# Antibody recognition of a helical site on a terminase small subunit

The terminase small subunit from Micrococcus posed a problem of mixed chemistry. Its helices displayed aliphatic side chains among charged and amide groups, so an antibody Fv had to cover nonpolar surface while leaving the neighboring polar groups either solvated or paired. Every binding effect described here was predicted by computation, as was every structure, and none was measured.

Target sequence: MPEKSTVSEAVSSGDRRTALVALRDALAADIDNPETLPRDRAAIVKQLQSVLSQIEDITAPESETVTPLEAARRRRETRTA

Starting Fv: VH: QVQLQESGPGLVKPSETLSLTCTVSGFSVSSYNLHWVRQAPGKGLEWLGVIFYSGSTYYNTPFTSRLTISVDTSKNQFSLKLSSVTAADTAVYYCARGYVLAFDHWGQGTLVTVSS VL: EIVLTQSPDFQSVTPKEKVTITCRASQSVDFLLHWYQQKPDQSPKLLIKHASKLASGIPSRFSGSGSGTDFTLTINSLEAEDAATYYCQQTFTSPYTFGQGTKLEIK

The predicted pose of the binder on its target:
């Protein structure tokens, strides 16, 4: 199970996918932990959902509604942030 | 390929300790949360407990005084010990791998009967 | 402890029809609700994780929906091999719990 320090090491390495996977595993472990307070658990669950979505965006195929032109525009929008 | 396999005695006498081992392949026991689940004949699924990657353990409330889950990383195995068994502990016992909070792979299950 | 109540307990269904099985949680489990299929004398198999995500190797006729307390497993065009017992499970908070099961038979 990844710990907070393990997540920090992955983020520092600059490998975004590896960092997200480590964060996913740390958040999942925190949800599993019965000592996590109910208030904190709800927040951790929301963070986990966000991390899972970001992982899918990195590896996701083009969506069923995305044309080649929209994919190019989406990539341009992401880069100009 | 991910596989889990339960092993241990199929018959245990009342008041003794039920002891099972789950041998895994295709992944390291040190990289996932590992669970035990049981199913009494004709009944539903009951979660028994988990050993986290960190080595921490958490048990379902009725079992906190009787259940021990442990890991042997050198053999790539994790184990269940349930003390002071009664007929109510007769069930099929499954080991399962936790992955992002879902149990994505299960062993085949092993029936343990508690009988004099 | 979070109680999961499935409906129906049992259903006999004609092949090719749509089947809907529900799972209601006694309190919110957010998206951490999963569905398993168990055929006679077999171990459970993960069908749907995280409320709606199809597990690896599972046919697309299976789908899941819902969040919070109300969840649905749908089998869009039932096949004979889908005769099994279906369980929902929450892993939002320990102790993890399963629904009581829904047994599905094919006419």
């Amino acid at each position: 199970m990844p710990e907070k320090s393990t997540v920090s090491e992955a983020v520092s390495s600059g490998d975004r996918r590896t960092a997200l996977v480590a964060l996913r595993d740390a958040l999942a472990a925190d949800i599993d932990n019965p000592e996590t307070l109910p208030r904190d658990r709800a927040a951790i669950v929301k963070q986990l959902q966000s991390v899972l979505s970001q992982i899918e965006d990195i590896t996701a195929p083009e969506s069923e509604t995305v044309t080649p032109l929209e994919a190019a525009r989406r990539r341009r929008e992401t880069r100009t942030a | 390929q991910v596989q889990l396999q339960e092993s241990g005695p199929g018959l245990v006498k009342p008041s003794e300790t039920l002891s099972l081992t789950c041998t895994v392949s295709g992944f390291s026991v040190s990289s996932y949360n590992l669970h035990w689940v049981r199913q009494a004949p004709g009944k539903g699924l009951e979660w028994l407990g988990v050993i986290f990657y960190s080595g921490s353990t958490y048990y379902n409330t009725p079992f906190t005084s009787r259940l021990t889950i442990s890991v042997d990383t050198s053999k790539n195995q994790f184990s269940l010990k349930l003390s002071s068994v009664t007929a109510a502990d007769t069930a099929v016992y499954y080991c399962a791998r936790g992955y992002v909070l879902a149990f994505d792979h299960w062993g085949q299950g092993t029936l343990v009967t508690v009988s004099s | 402890e979070i109680v999961l109540t499935q409906s129906p307990d049992f259903q006999s269904v004609t092949p090719k029809e749509k089947v809907t099985i529900t799972c209601r949680a006694s309190q919110s489990v957010d998206f951490l609700l999963h569905w398993y299929q168990q055929k006679p004398d077999q171990s459970p198999k993960l069908l749907i994780k995280h409320a709606s995500k199809l597990a690896s190797g599972i046919p697309s006729r299976f789908s899941g929906s819902g969040s919070g307390t109300d969840f649905t497993l749908t089998i869009n065009s039932l096949e004979a091999e889908d005769a099994a017992t279906y369980y929902c499970q929450q892993t939002f908070t320990s102790p993890y719990t399963f629904g009581q099961g829904t047994k599905l038979e094919i006419k």

The prefixes H: and L: mark the binder's heavy and light chains, and unprefixed residues belong to the target. Numbering is sequential along each chain. Each design was built from and compared with the current lead, initially the starting Fv.

## Design 1: H:V100L + H:L101V

H:V100L + H:L101V left the ranking essentially unchanged and was not carried forward. In CDR-H3, H:L100 lay against R24 as the valine had. The shorter H:V101 kept I31 but lost A28 and D32, and H:Y99 stopped packing against R24. The contacts did not explain why these losses were tolerated.

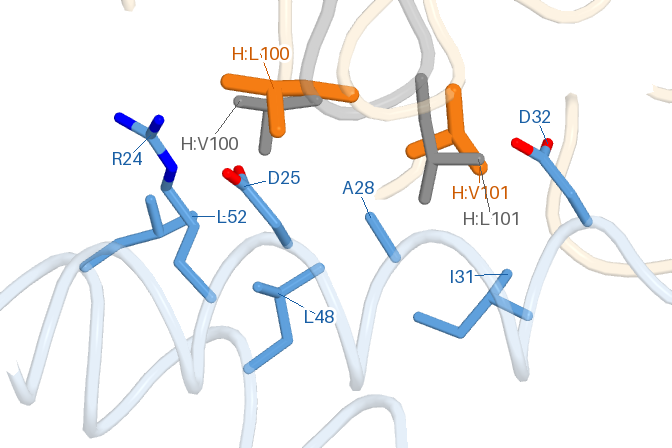
H:V100L + H:L101V near R24, A28, I31 and D32, with old side chains gray, new ones orange and target residues blue. In every panel, a dashed line is a polar contact in that particular model; some don't hold up in repeat predictions, and the text doesn't count them.

## Design 2: H:Y53F + L:L32M

H:Y53F + L:L32M gave a poorer predicted binder. L:L32 in CDR-L1 had rested on I31 and V45, whereas H:Y53 in CDR-H2 had no persistent contact. Flexible methionine may have fitted that nonpolar patch less well than leucine, but the variant could not be placed reliably, and neither mutation was tested alone.

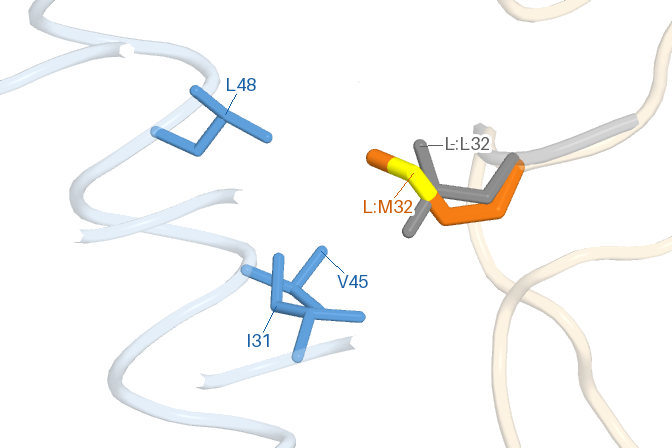
L:L32M beside I31, V45 and L48, overlaid on the earlier pose.

## Design 3: L:F92Y

The predicted effect of L:F92Y was positive, and this design became the current lead. Both rings at this CDR-L3 position packed against R41 and V45, and a backbone hydrogen bond with R41 persisted. The gain belonged to the added hydroxyl, although the unchanged contacts did not reveal why.

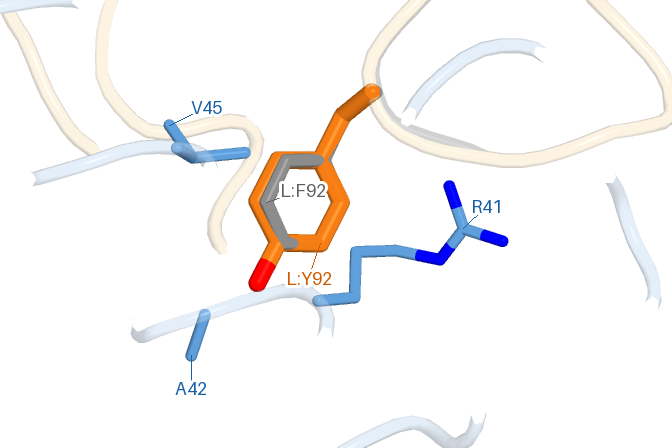
L:F92Y with R41, A42 and V45, the old binder overlaid on the new pose.

## Design 4: H:F27G + H:S31A

H:F27G + H:S31A ranked far lower than the current lead. Neither CDR-H1 residue had engaged the target steadily, and no dependable model of the new complex emerged. The cost may have been indirect, since replacing an aromatic ring with glycine can remove the internal packing that shapes a loop.

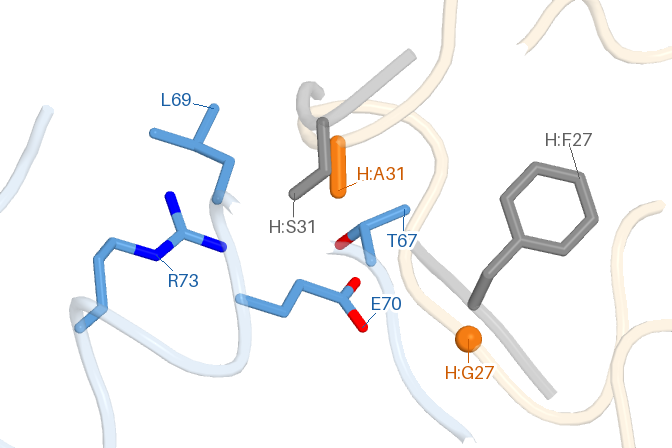
H:F27G + H:S31A overlaid on the earlier pose, with T67, L69, E70 and R73.

## Design 5: H:S31T + L:F31S

H:S31T + L:F31S underperformed in silico. L:F31 had spread across V45, L48, Q49 and L52 on one helix, whereas serine only grazed V45. H:T31, like its predecessor, made no lasting contact.

The binder shifted, losing the H:Y99 hydrogen bond and H:V100 packing at R24, while H:N33 switched to the backbone of D32. H:F52 gained contact with P34, and H:Y53 bonded to the backbone of A29. These additions apparently could not make up for the lost aromatic cover and R24 contacts.

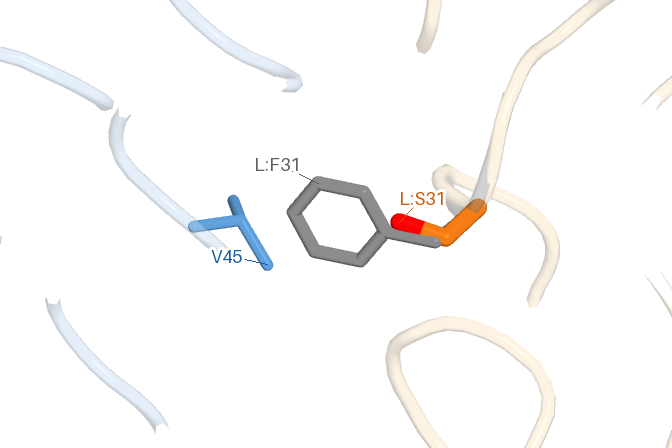
L:F31S beside V45, the old binder overlaid on the new pose.

## Design 6: H:S28N + L:S94I

H:S28N + L:S94I was predicted to destabilize the complex greatly. H:S28 had no regular target partner, and L:S94 in CDR-L3 had only brushed P34. A branched isoleucine might have crowded that target loop, but without a trustworthy pose the cause remained uncertain.

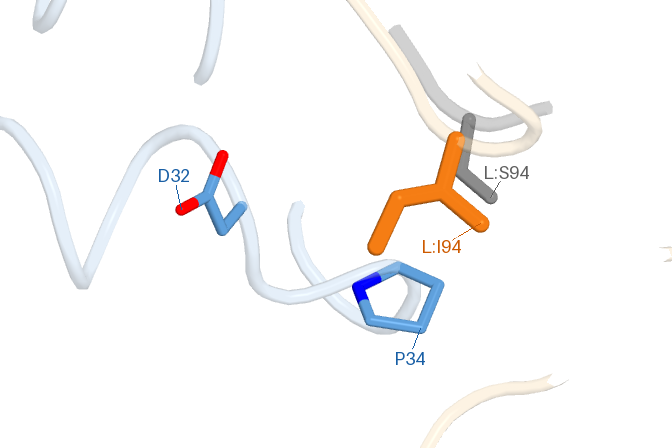
L:S94I near D32 and P34.

## Design 7: H:F52Y + L:D30G

H:F52Y + L:D30G ranked higher, and both mutations entered the current lead. In CDR-H2, H:F52 had packed against D32 and N33. Tyrosine kept the D32 packing and added hydrogen bonds to the backbones of both residues. H:Y58 also gained packing with N33, and L:Y96 with D32.

Glycine gave up L:D30's salt bridge to K46 and its packing against V45 and K46. The new hydrogen bonds plausibly outweighed that loss, although the mutations' effects could not be separated.

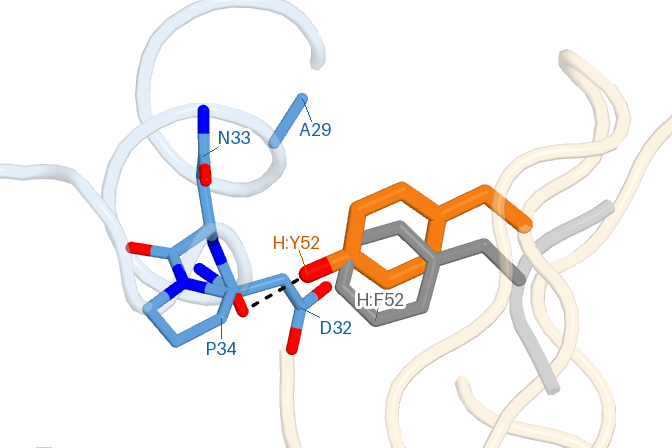
H:F52Y with A29, D32, N33 and P34.

## Design 8: L:L32I + L:S94K

L:L32I + L:S94K produced a much poorer predicted binder. L:I32 retained V45 but lost I31. L:K94 went beyond serine's glancing contact, packing against P34 and engaging D32 through a salt bridge and a hydrogen bond to its backbone. The pose moved, however, and N33 lost its hydrogen bonds with H:Y52 and H:Y58. The new ion pair may have come at the expense of the surrounding network.

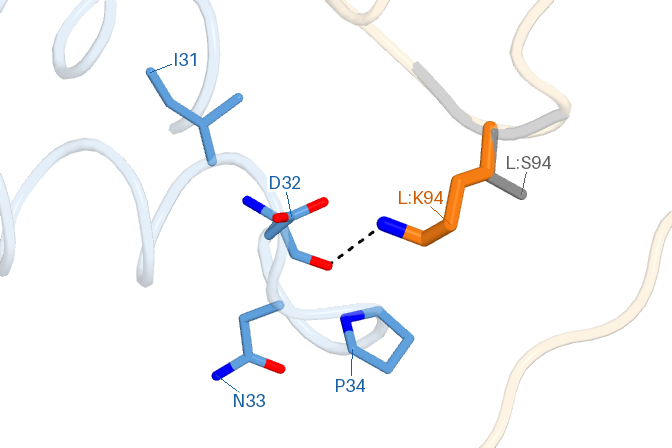
L:S94K near D32, N33 and P34, the old binder overlaid on the new pose.

## Design 9: L:F31S + L:Y96K

For L:F31S + L:Y96K, the predicted effect was strongly negative. L:S31 offered a hydrogen bond to Q49 in place of broad helix packing. In CDR-L3, L:K96 replaced tyrosine's hydrogen bond and packing at D32 with a salt bridge. Hydrogen bonds from H:Y52 and H:Y58 to N33, and from L:T93 to R41, also disappeared. Polar pairs carry a desolvation cost, and these probably could not replace the lost rings.

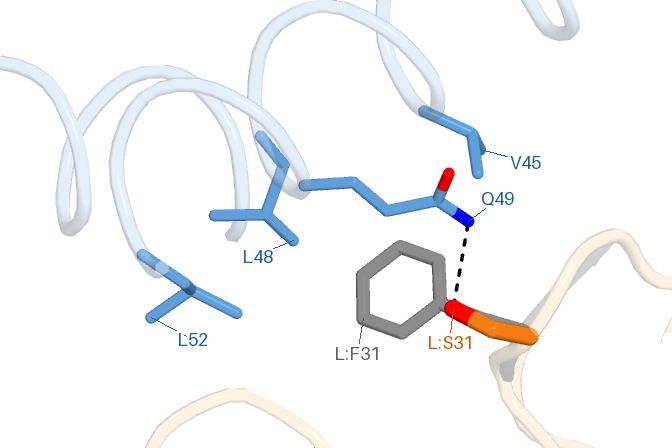
L:F31S facing V45, L48, Q49 and L52.

## Design 10: H:Y53E + L:F31D

H:Y53E + L:F31D underperformed by a wide margin in silico. H:Y53 had only skimmed D25 and A29, while L:F31 had covered the patch from V45 to L52. The new geometry was unresolved, but both carboxylates seemed ill suited, with one near acidic D25 and the other facing largely nonpolar surface.

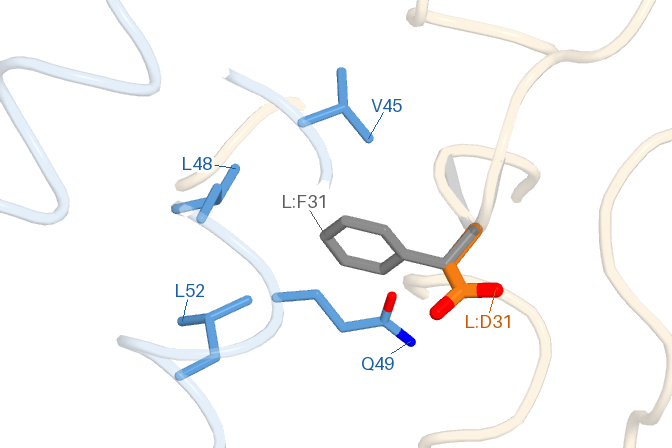
L:F31D overlaid on the earlier pose beside V45, L48, Q49 and L52.

## Design 11: H:Y32W + L:Y92M

With H:Y32W + L:Y92M, the design ranked far lower. Methionine removed the ring that had lain against R41 and V45, while tryptophan enlarged a CDR-H1 residue with no consistent target contact. Either lost packing or a distorted loop could have contributed, and no reliable pose was available to distinguish them.

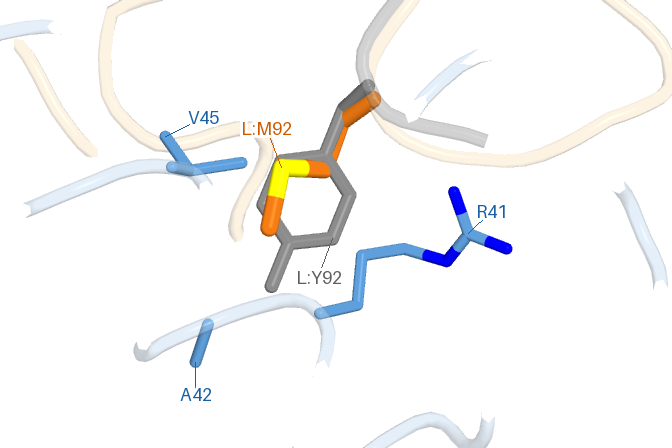
L:Y92M overlaid on the earlier pose with R41, A42 and V45.

## Design 12: H:Y58F + L:F31L

H:Y58F + L:F31L was predicted to destabilize the complex severely. In CDR-H2, H:Y58 had hydrogen-bonded to N33 and packed against N33 and P34, and phenylalanine lacked its hydroxyl. L:L31 remained hydrophobic but perhaps could not span V45 to L52 as the ring had. Both explanations were tentative because the binder's placement was uncertain.

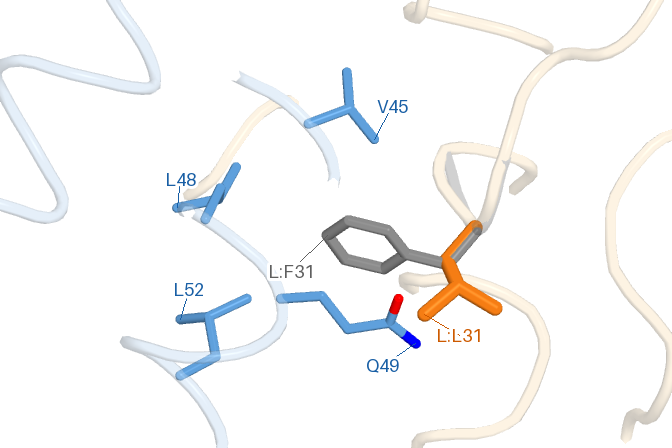
L:F31L overlaid on the earlier pose against V45, L48, Q49 and L52.

## Design 13: H:L101F + L:G30D

H:L101F + L:G30D outperformed the current lead in silico and replaced it. H:L101 had contacted A28 and I31, and phenylalanine extended that reach to D32 and L48, bridging the helices. The restored L:D30 recovered the K46 salt bridge and packing against V45 and K46.

As the pose adjusted, H:Y52 traded its bonds to the target backbone for a hydrogen bond to the D32 side chain. H:Y58 gained packing with D32, and H:N33 lost its bond there. Fuller nonpolar packing and the recovered charge pair may both have helped.

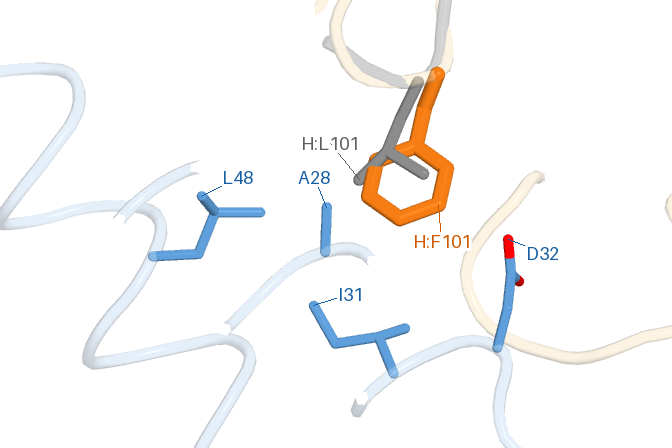
H:L101F among A28, I31, D32 and L48, the old binder overlaid on the new pose.

## Design 14: H:N33H + L:Y92F

H:N33H + L:Y92F was a far poorer predicted binder. H:N33 in CDR-H1 no longer held the target steadily, but a bulkier histidine might have disturbed its neighbors. L:Y92F removed the hydroxyl favored in design 3 from the ring lying against R41 and V45. No credible pose emerged, and each mutation's share of the loss was unknown.

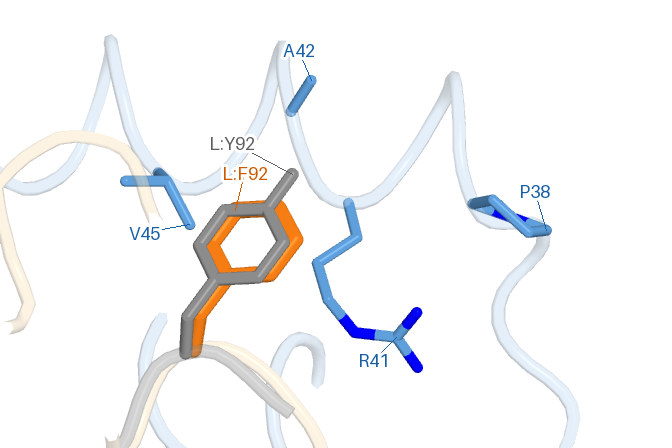
L:Y92F near P38, R41, A42 and V45.

## Design 15: H:Y52I + H:Y53H

The predicted effect of H:Y52I + H:Y53H was sharply negative. H:Y52 had packed against A29 and D32 and hydrogen-bonded to D32, which isoleucine scarcely reached. H:H53 exchanged tyrosine's marginal D25 contact for packing and a hydrogen bond with K4. In the shifted pose, H:N33 regained its bond to D32, while L:Y96 lost packing there. The new contacts seemed a poor substitute for those of H:Y52.

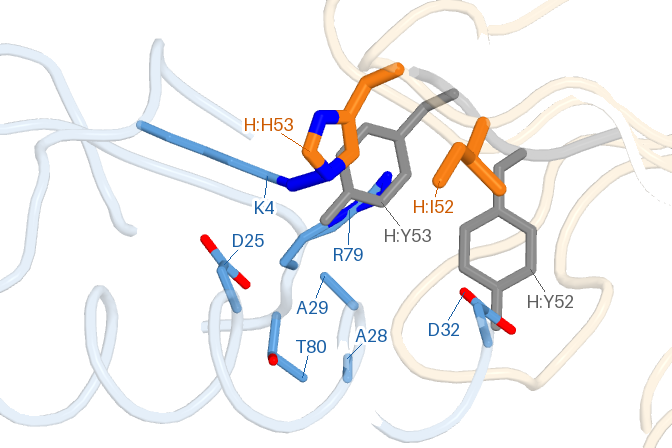
H:Y52I + H:Y53H with K4, D25, A29 and D32.

## Design 16: H:Y58R + L:F31L

H:Y58R + L:F31L ranked much lower. A flexible cation replaced the ring that had rested on D32 and P34, and leucine again replaced the phenylalanine covering V45, L48, Q49 and L52. Lost aromatic packing at either site was a plausible cause, though the complex could not be modelled with confidence.

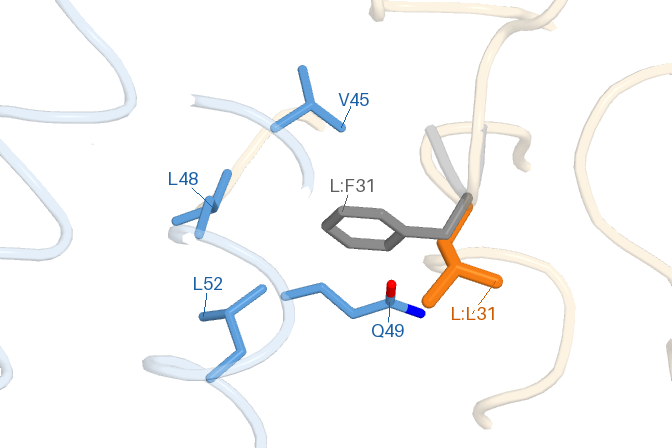
L:F31L beside V45, L48, Q49 and L52, overlaid on the earlier pose.

## What the target wanted from a binder

Design 13 was the best overall, ranking far higher than the start, with a confidently predicted interface. Its net mutations were H:F52Y + H:L101F + L:F92Y, since L:D30 had been removed and then restored.

Final Fv: VH: QVQLQESGPGLVKPSETLSLTCTVSGFSVSSYNLHWVRQAPGKGLEWLGVIYYSGSTYYNTPFTSRLTISVDTSKNQFSLKLSSVTAADTAVYYCARGYVFAFDHWGQGTLVTVSS VL: EIVLTQSPDFQSVTPKEKVTITCRASQSVDFLLHWYQQKPDQSPKLLIKHASKLASGIPSRFSGSGSGTDFTLTINSLEAEDAATYYCQQTYTSPYTFGQGTKLEIK

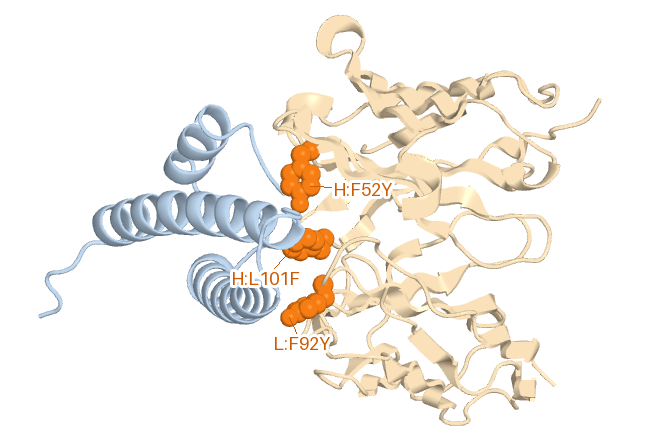
The final complex, with the target pale blue, the binder pale orange and side chains that differ from the start as orange spheres.

The predictions favored aromatic cover for the helices: H:F101 over A28, I31 and L48, L:F31 along V45 to L52, and L:Y92 against R41 and V45. Aliphatic L:L32 and H:V100 added packing at V45 and at R24 and L52, respectively. Around D32 they favored tyrosines, with H:Y52 and L:Y96 combining packing with hydrogen bonds and H:Y58 extending to P34. The final model also paired L:D30 with K46, L:K53 with E56 and H:Y99 with R24, although the individual value of these polar contacts was untested.

The predictions argued against smaller or polar replacements for L:F31, lysines aimed at D32, and substitutions that removed the interface tyrosines. Designs altering CDR-H1 also ranked lower despite that loop's sparse contact with the target. Because only L:F92Y was tested alone, most of these preferences were inferred from paired mutations. Together they favored broad rings on the nonpolar surface, with hydroxyls where those rings met polar groups.